# Fitting a minibinder to a MarR family regulator

The target is a MarR family winged helix-turn-helix transcriptional regulator from Commensalibacter. The site spans several helices and neighbouring loops, with a mixture of hydrophobic and charged side chains.

Target sequence: MNDKLSSIVKQSAKKQFRLTVRQFAIMTMVYMDGIEDSTGYYANDLNLSRADVCKALNRLEEIHLVKREKHLCDDRKIKVTKTDTGIQYMRNIGAIH

Starting sequence of the 63-residue minibinder: MNIRELAKKLKKGEAKKLGKEARAFVRENKDEFDDEEYDYVMEIINNYFEALLLFIEVKEKKQ

Computed backbone of the complex, before any changes:
Amino acid sequence: MNDKLSSIVKQSAKKQFRLTVRQFAIMTMVYMDGIEDSTGYYANDLNLSRADVCKALNRLEEIHLVKREKHLCDDRKIKVTKTDTGIQYMRNIGAIH
Amino acid sequence: MNIRELAKKLKKGEAKKLGKEARAFVRENKDEFDDEEYDYVMEIINNYFEALLLFIEVKEKKQ
């Protein structure tokens, strides 16, 4: 157990992503729960403003841990989707297999 | 078990106790890490349990 914990940390330290609690919670919803949904879904589920969630999603997308797909500019059908980098991050910290 | 499923089964006090135990385990193994690695592991643990507490709080408000 100690050897696996040490290995995970040392591997992750070279590709450090320093997330806020809000950013991390969103990551767990996307990657552990499989929730690929709109900003409004996360805002409602986390009891946060849409602005706060949008800010967290902007940062996560900036560092490539998620991406957003927009169907129409004046339609609110934007969903958050997984990335390879996000999957690797969640695996490296032991949150998913 | 994912974090939101765990939040459905735990109260705040239980989640806080698990967090303290996880932090104690890492602290007792501090020699396995340099200072930066130790701080990163503690940040991950903090994020995990603070997110768990957040989901517990939201669940309790909806009940």

The binder meets this site mainly through its third helix and its N-terminal end. Each step makes replacements in the template, meaning the best design so far. All structures, and the effects on binding judged from them, are computed rather than measured.

## Step 1: Asn2

Problem: The binder's Asn2, just before helix 1, rests against target Met32 and hydrogen-bonds to Asp33. What happens with aspartate in place of Asn2?

Solution: Predicted affinity is much lower, and the model cannot place the binder reliably. Aspartate probably fares badly because it exchanges a hydrogen-bond donor for a negative charge beside the target's acidic Asp33.

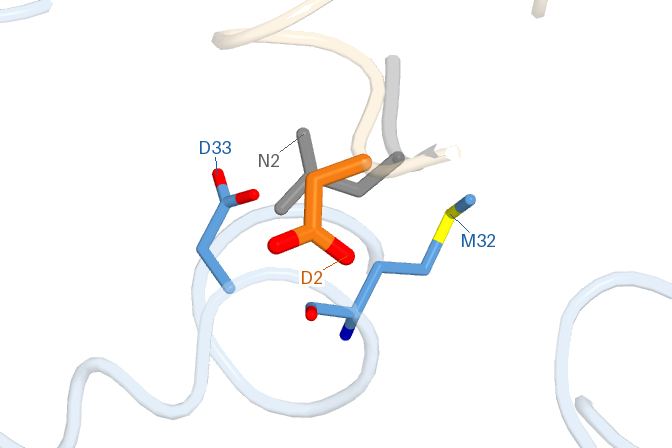
Aspartate in place of Asn2 near target Met32 and Asp33, with the old side chain gray, the new one orange and target residues blue. Each close-up shows one of several predicted models, with close polar atoms joined by dashes; the text goes by what most predictions agree on, which may be fewer bonds.

## Step 2: Ile3

Problem: Ile3, in helix 1, touches target Thr28 and Met32. How does leucine in place of Ile3 fare?

Solution: Predicted binding is improved, and this design becomes the template. Leucine keeps only the Thr28 contact, while binder Asn2 settles against target Asp33 and binder Glu37 leaves target Lys10. The different branching may seat the N-terminal end more comfortably.

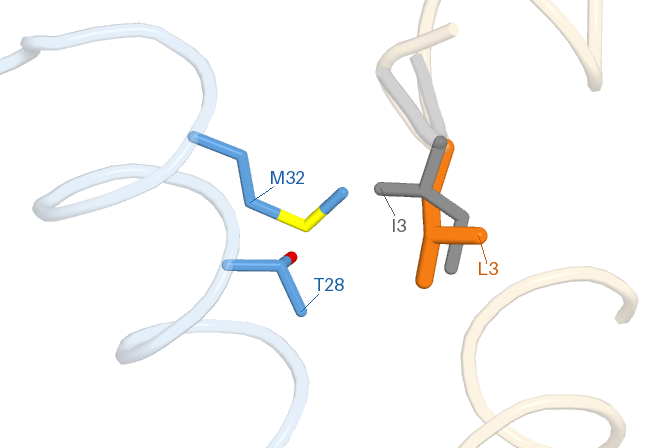
Leucine in place of Ile3, with target Thr28 and Met32.

## Step 3: Phe25 and Phe49

Problem: Neither Phe25 in helix 2 nor Phe49 in helix 3 consistently touches the target. What follows from glutamate in place of Phe25 and tyrosine in place of Phe49?

Solution: The pair brings a predicted gain, and both are carried forward. Glu25 only grazes the target's Asn2 and Tyr49 finds no regular partner, so the contacts do not explain the result.

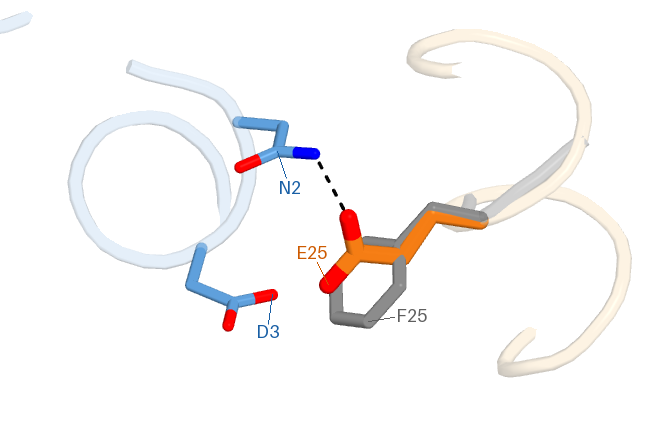
Glutamate in place of Phe25 near target Asn2 and Asp3, with the old binder overlaid on the new pose.

## Step 4: Asn2 and Phe33

Problem: Binder Asn2 engages target Met32 and Asp33, while the loop residue Phe33 touches target Ser6 and Lys10. What about histidine in place of Asn2 and leucine in place of Phe33?

Solution: The design is less likely to bind, by the model. Histidine hydrogen-bonds to Asp33 and the Met32 backbone, and leucine shifts to target Val9. Either the bulkier histidine or the altered loop contact could be responsible.

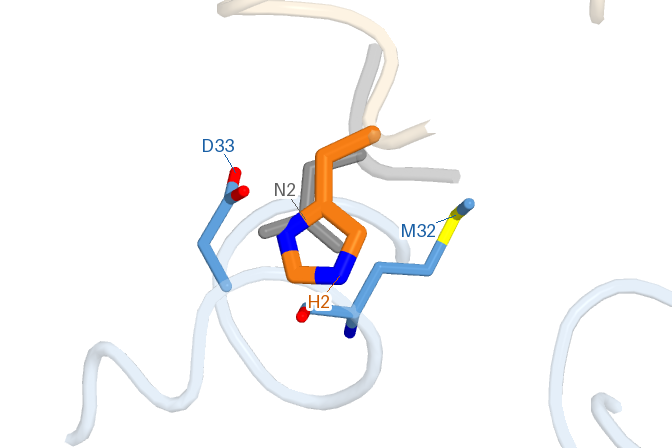
Histidine in place of Asn2, with target Met32 and Asp33.

## Step 5: Phe33 and Ala51

Problem: Phe33 lies against target Ser6 and Lys10, and Ala51 in helix 3 meets target Ala25. What do tyrosine in place of Phe33 and tryptophan in place of Ala51 do?

Solution: The predicted loss is large, with no dependable arrangement of the complex. Tryptophan plausibly cannot fit where the helices meet alanine to alanine, although the tyrosine may contribute.

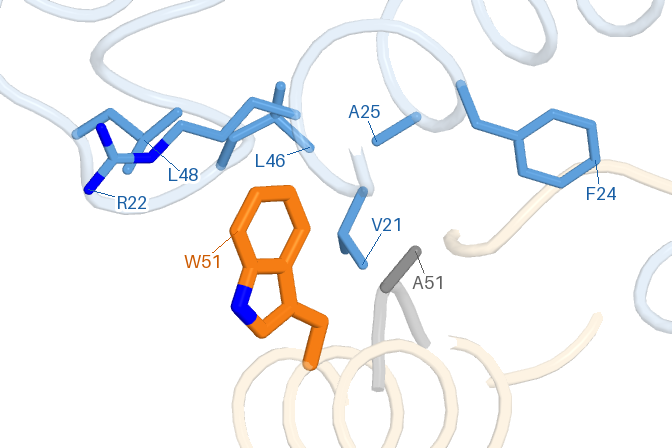
Tryptophan in place of Ala51, with target Val21, Phe24, Ala25 and Leu46.

## Step 6: Arg4 and Glu36

Problem: Arg4 in helix 1 touches target Met29 and Asp33 and forms a salt bridge with Asp45. Glu36 in helix 3 skims target Gln16 and Arg18. How do phenylalanine in place of Arg4 and tryptophan in place of Glu36 fare?

Solution: Predicted binding is sharply reduced, and the binder's position becomes uncertain. Removing a positive charge from an acidic patch is a likely cause, though the replacements are not tested separately.

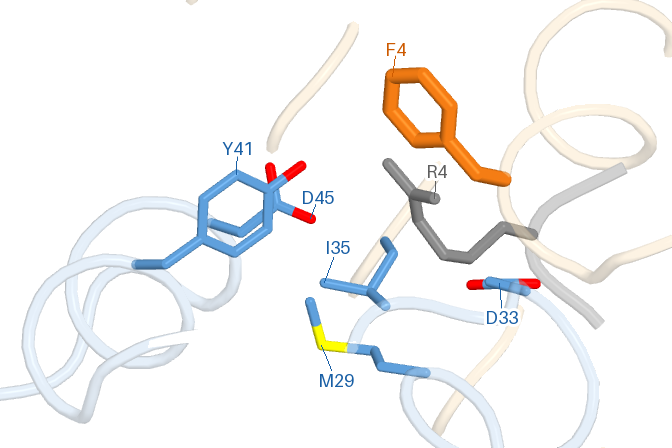
Phenylalanine in place of Arg4, with target Met29, Asp33 and Asp45.

## Step 7: Tyr40

Problem: Tyr40 in helix 3 lies along target Gln16 and Arg18 and hydrogen-bonds to the Phe17 backbone. What is the effect of phenylalanine in place of Tyr40?

Solution: It is predicted to impair binding. The ring now contacts target Ser12 and Ile93, suggesting that the missing hydroxyl is what ties it to the target's loop.

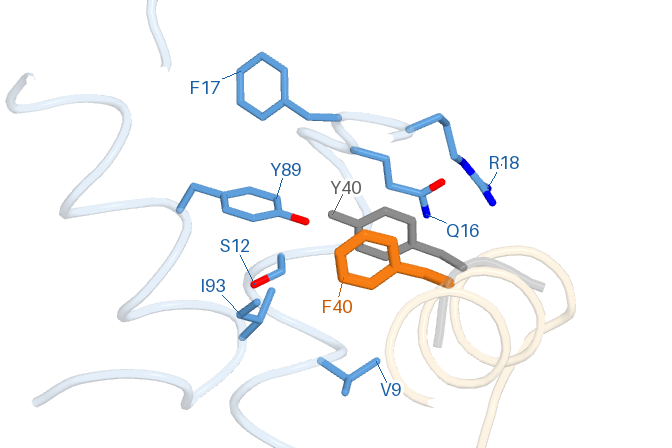
Phenylalanine in place of Tyr40, with target Ser12, Gln16, Phe17, Arg18 and Ile93.

## Step 8: Leu3 and Arg4

Problem: Leu3 touches target Thr28, and Arg4 reaches target Met29, Asp33 and Asp45. What comes of lysine in place of Leu3 and glutamine in place of Arg4?

Solution: Predicted affinity is far lower, and no trustworthy binding geometry emerges. Glutamine cannot form the salt bridge, and lysine brings charge to a packed position; either or both may matter.

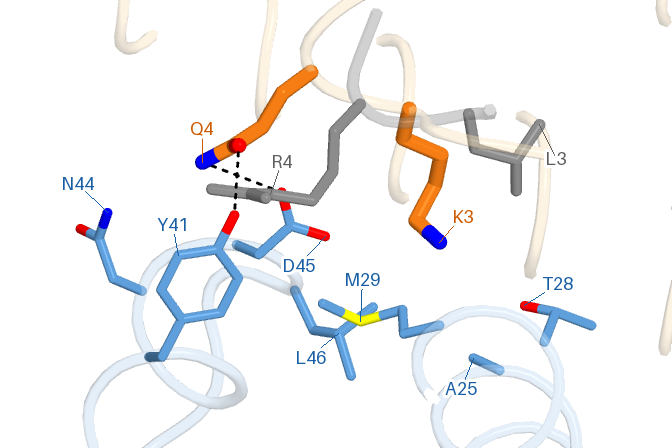
Lysine in place of Leu3 and glutamine in place of Arg4, with target Thr28, Met29 and Asp45.

## Step 9: Glu25 and Phe33

Problem: Glu25 brushes the target's Asn2, and Phe33 touches its Ser6 and Lys10. What happens with threonine in place of Glu25 and isoleucine in place of Phe33?

Solution: Predicted binding is essentially unchanged, so the template stays. Neither new residue holds a contact, and binder Val41 leaves target Val9. These contacts with the target's N-terminal region appear dispensable.

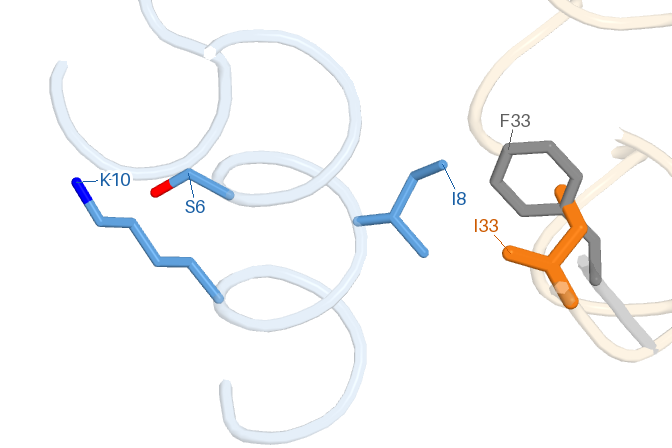
Isoleucine in place of Phe33, with target Ser6, Ile8 and Lys10.

## Step 10: Tyr48

Problem: Tyr48 in helix 3 makes only glancing contact with target Met1 and Phe24. What does glutamate in place of Tyr48 do?

Solution: Predicted affinity is about level, and the replacement is not kept. Glutamate forms a salt bridge with target Lys4, binder Glu43 hydrogen-bonds to the target's Leu19 backbone, and binder Asn2 loses its packing against target Asp33. The new polar bonds may only just repay the cost of shedding water.

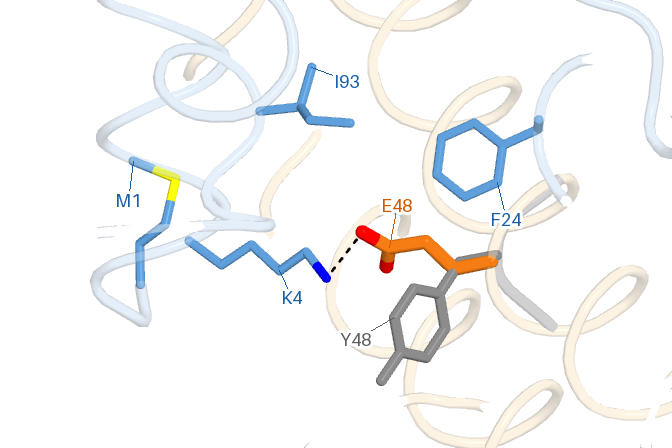
Glutamate in place of Tyr48, with target Met1, Lys4 and Phe24.

## Step 11: Val58

Problem: Val58, late in helix 3, sits against target Leu46. How does alanine in place of Val58 fare?

Solution: Predicted affinity is higher, and alanine joins the template. It still touches Leu46, while binder Lys62 gains a salt bridge with target Asp45 and a hydrogen bond to its backbone. Binder Arg4 also reaches target Ile35, though binder Val41 loses target Val9. The smaller side chain probably lets the helix end approach more closely.

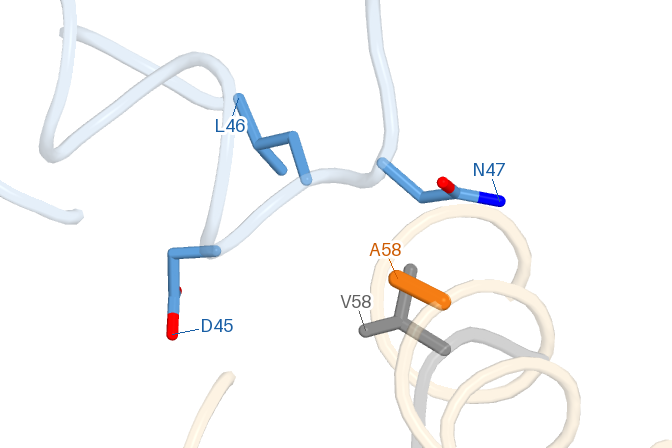
Alanine in place of Val58, with target Asp45, Leu46 and Asn47.

## Step 12: Ile44 and Glu50

Problem: Along helix 3, Ile44 meets target Ile93 and Glu50 meets target Val21. What follows from valine in place of Ile44 and aspartate in place of Glu50?

Solution: There is no clear predicted gain or loss, and neither is adopted. Both shorter side chains keep their partners, suggesting some latitude in length.

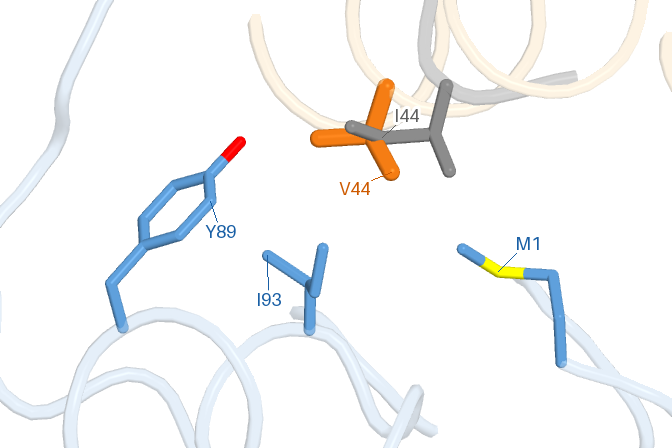
Valine in place of Ile44, with target Met1, Tyr89 and Ile93.

## Step 13: Glu50

Problem: The template still has Glu50 against target Val21. What does aspartate in place of Glu50 do alone?

Solution: Predicted binding is effectively unchanged, and glutamate stays. Aspartate retains the Val21 contact, so the previous result is unlikely to hide opposing effects.

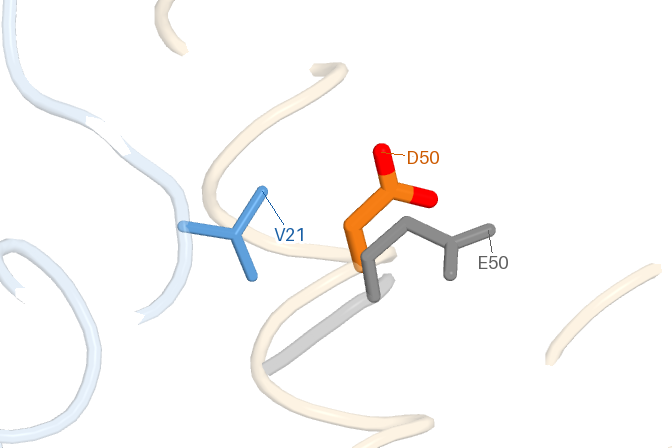
Aspartate in place of Glu50, with target Val21.

## Step 14: Leu54

Problem: Leu54 in helix 3 nestles against target Arg22 and Leu46. What about tyrosine in place of Leu54?

Solution: The design is far less likely to bind, by the model. Tyrosine keeps Leu46 but trades Arg22 for target Leu48. Among more distant changes, binder Arg4 leaves target Ile35 and pairs with Asp33, and binder Glu25 nears the like-charged target Asp3. The larger ring may push the whole binder out of position.

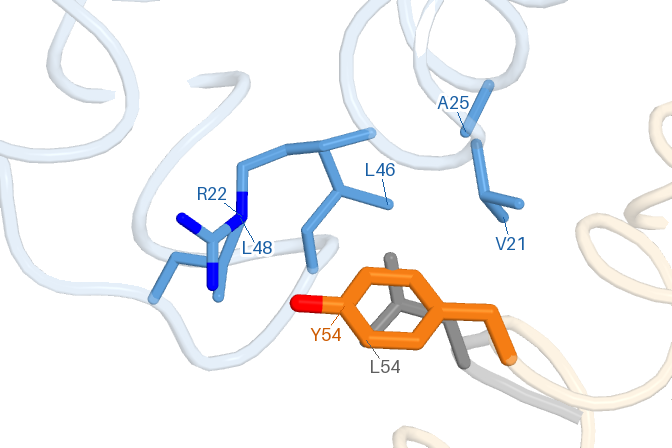
Tyrosine in place of Leu54, with target Arg22, Leu46 and Leu48.

## Step 15: Phe55

Problem: Phe55 in helix 3 covers target Ala25, Met29 and Leu46. What is the effect of valine in place of Phe55?

Solution: A large predicted loss follows. Valine scarcely reaches Leu46, binder Leu54 loses that same partner, and binder Asn2 loses its hydrogen bond to the target's Met32 backbone. Valine seems too short to fill this hydrophobic patch.

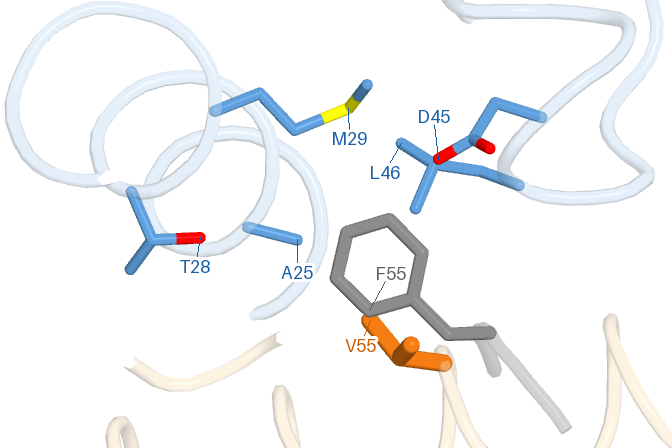
Valine in place of Phe55, with target Ala25, Met29 and Leu46.

## Step 16: Tyr40 and Lys61

Problem: Tyr40 touches target Gln16 and hydrogen-bonds to the Phe17 backbone, while Lys61, near the end of helix 3, grazes target Asn47. How do isoleucine in place of Tyr40 and threonine in place of Lys61 fare?

Solution: Predicted binding is reduced. Isoleucine contacts target Ala13, threonine rests on target Asn47, and binder Val41 regains target Val9. Loss of the backbone hydrogen bond is a plausible cause, as in step 7, but threonine's share is unknown.

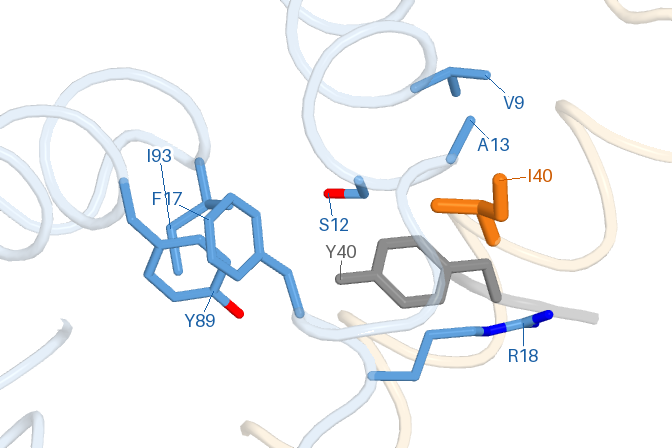
Isoleucine in place of Tyr40, with target Ala13, Phe17 and Arg18.

## Step 17: Leu3

Problem: Leu3 makes a nonpolar contact with target Thr28. What happens with glutamine in place of Leu3?

Solution: Predicted affinity is lower. Glutamine hydrogen-bonds to Thr28, and binder Tyr48 settles onto target Phe24, but these apparently do not make up for leucine's hydrophobic packing.

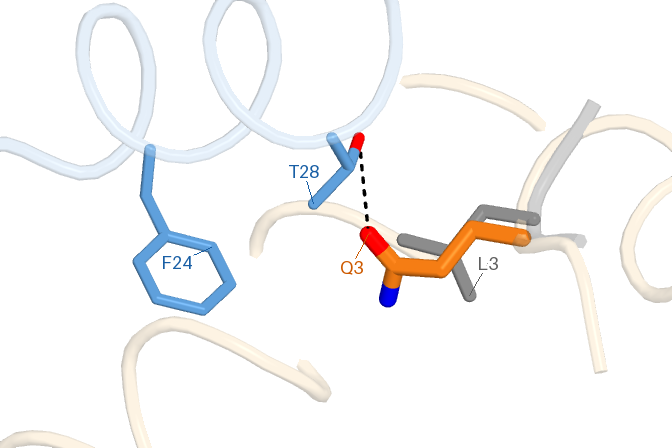
Glutamine in place of Leu3, with target Phe24 and Thr28.

## Step 18: Glu50 and Phe55

Problem: Glu50 touches target Val21, and Phe55 spans target Ala25, Met29 and Leu46. What comes of aspartate in place of Glu50 and methionine in place of Phe55?

Solution: The design is about as likely to bind, by the model, and the template stands. Aspartate keeps Val21 and methionine keeps Ala25 and Leu46, although the Met29 contact goes and binder Leu54 leaves Leu46. Methionine is probably long enough to cover much of what valine cannot.

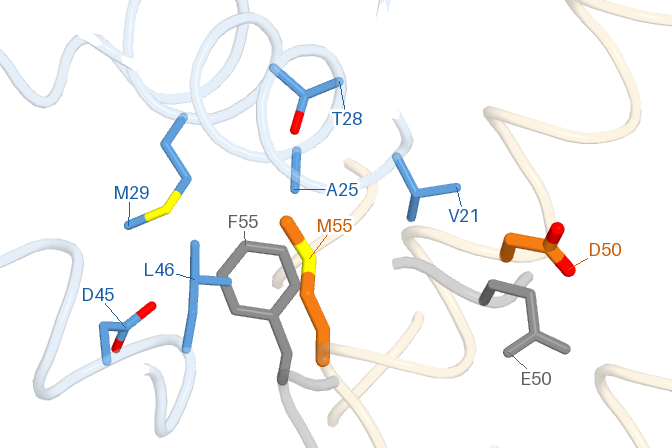
Aspartate in place of Glu50 and methionine in place of Phe55, with target Val21, Ala25, Met29 and Leu46.

## Step 19: Asn47

Problem: The binder's Asn47, midway along helix 3, hydrogen-bonds to the target's Leu19 backbone and touches Phe24. What does glutamate in place of Asn47 do?

Solution: It is predicted to impair binding severely. The Phe24 contact survives but the hydrogen bond goes, while binder Glu32, Phe33 and Glu37 pick up target Lys10. Longer, charged and lacking an amide donor, glutamate probably cannot match the loop's backbone.

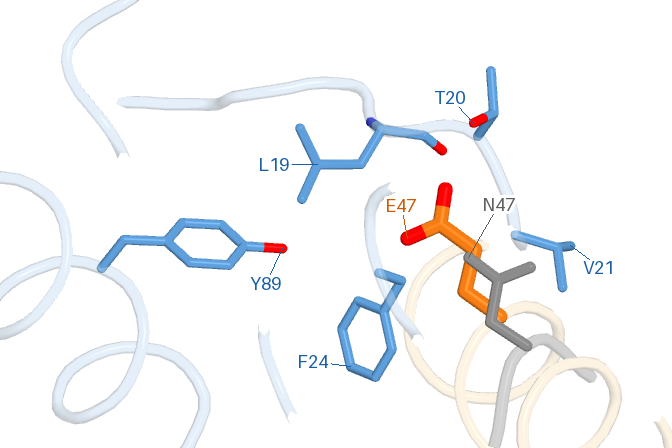
Glutamate in place of binder Asn47, with target Leu19, Thr20 and Phe24.

## What this target wants

The best design has leucine in place of Ile3, glutamate in place of Phe25, tyrosine in place of Phe49 and alanine in place of Val58. Its predicted affinity is far higher than the starting design's, and its interface is modelled with confidence.

Final sequence: MNLRELAKKLKKGEAKKLGKEARAEVRENKDEFDDEEYDYVMEIINNYYEALLLFIEAKEKKQ

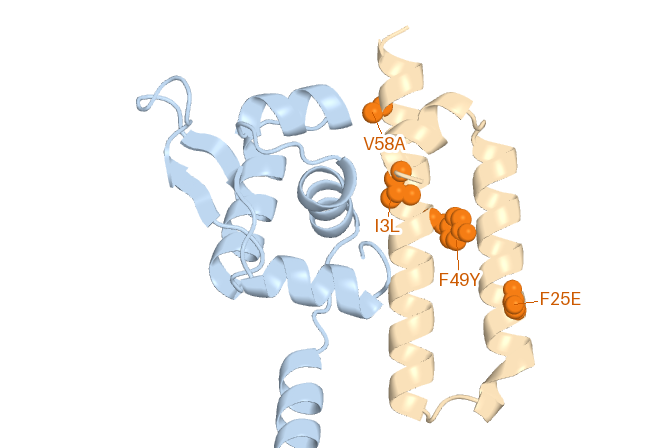
The final complex, with the target pale blue, the binder pale orange and side chains that differ from the start as orange spheres.

The predictions favor a closely fitted hydrophobic face on helix 3 against target Ala25, Met29 and Leu46. That means leucine at binder position 54, phenylalanine or methionine at 55, and alanine at 58 and probably 51. Leucine also suits position 3, against target Thr28.

Around that face, they favor specific polar partners. Binder Tyr40 and Asn47 hydrogen-bond to the target's loop backbone, and binder Asn2 to target Met32 and Asp33. Binder Arg4 and Lys62 offer positive charge to target Asp45. Binder Asp39 and Glu43 pair with target Arg18, though neither they nor Lys62 are tested directly. Binder positions 44, 48 and 50 tolerate the replacements tried.

The predictions argue against an acid at binder position 2 or 47, a polar residue at 3, losing the hydroxyl at 40, tyrosine at 54 and a short side chain at 55. Paired replacements also caution against removing the charge at 4 or adding bulk at 51.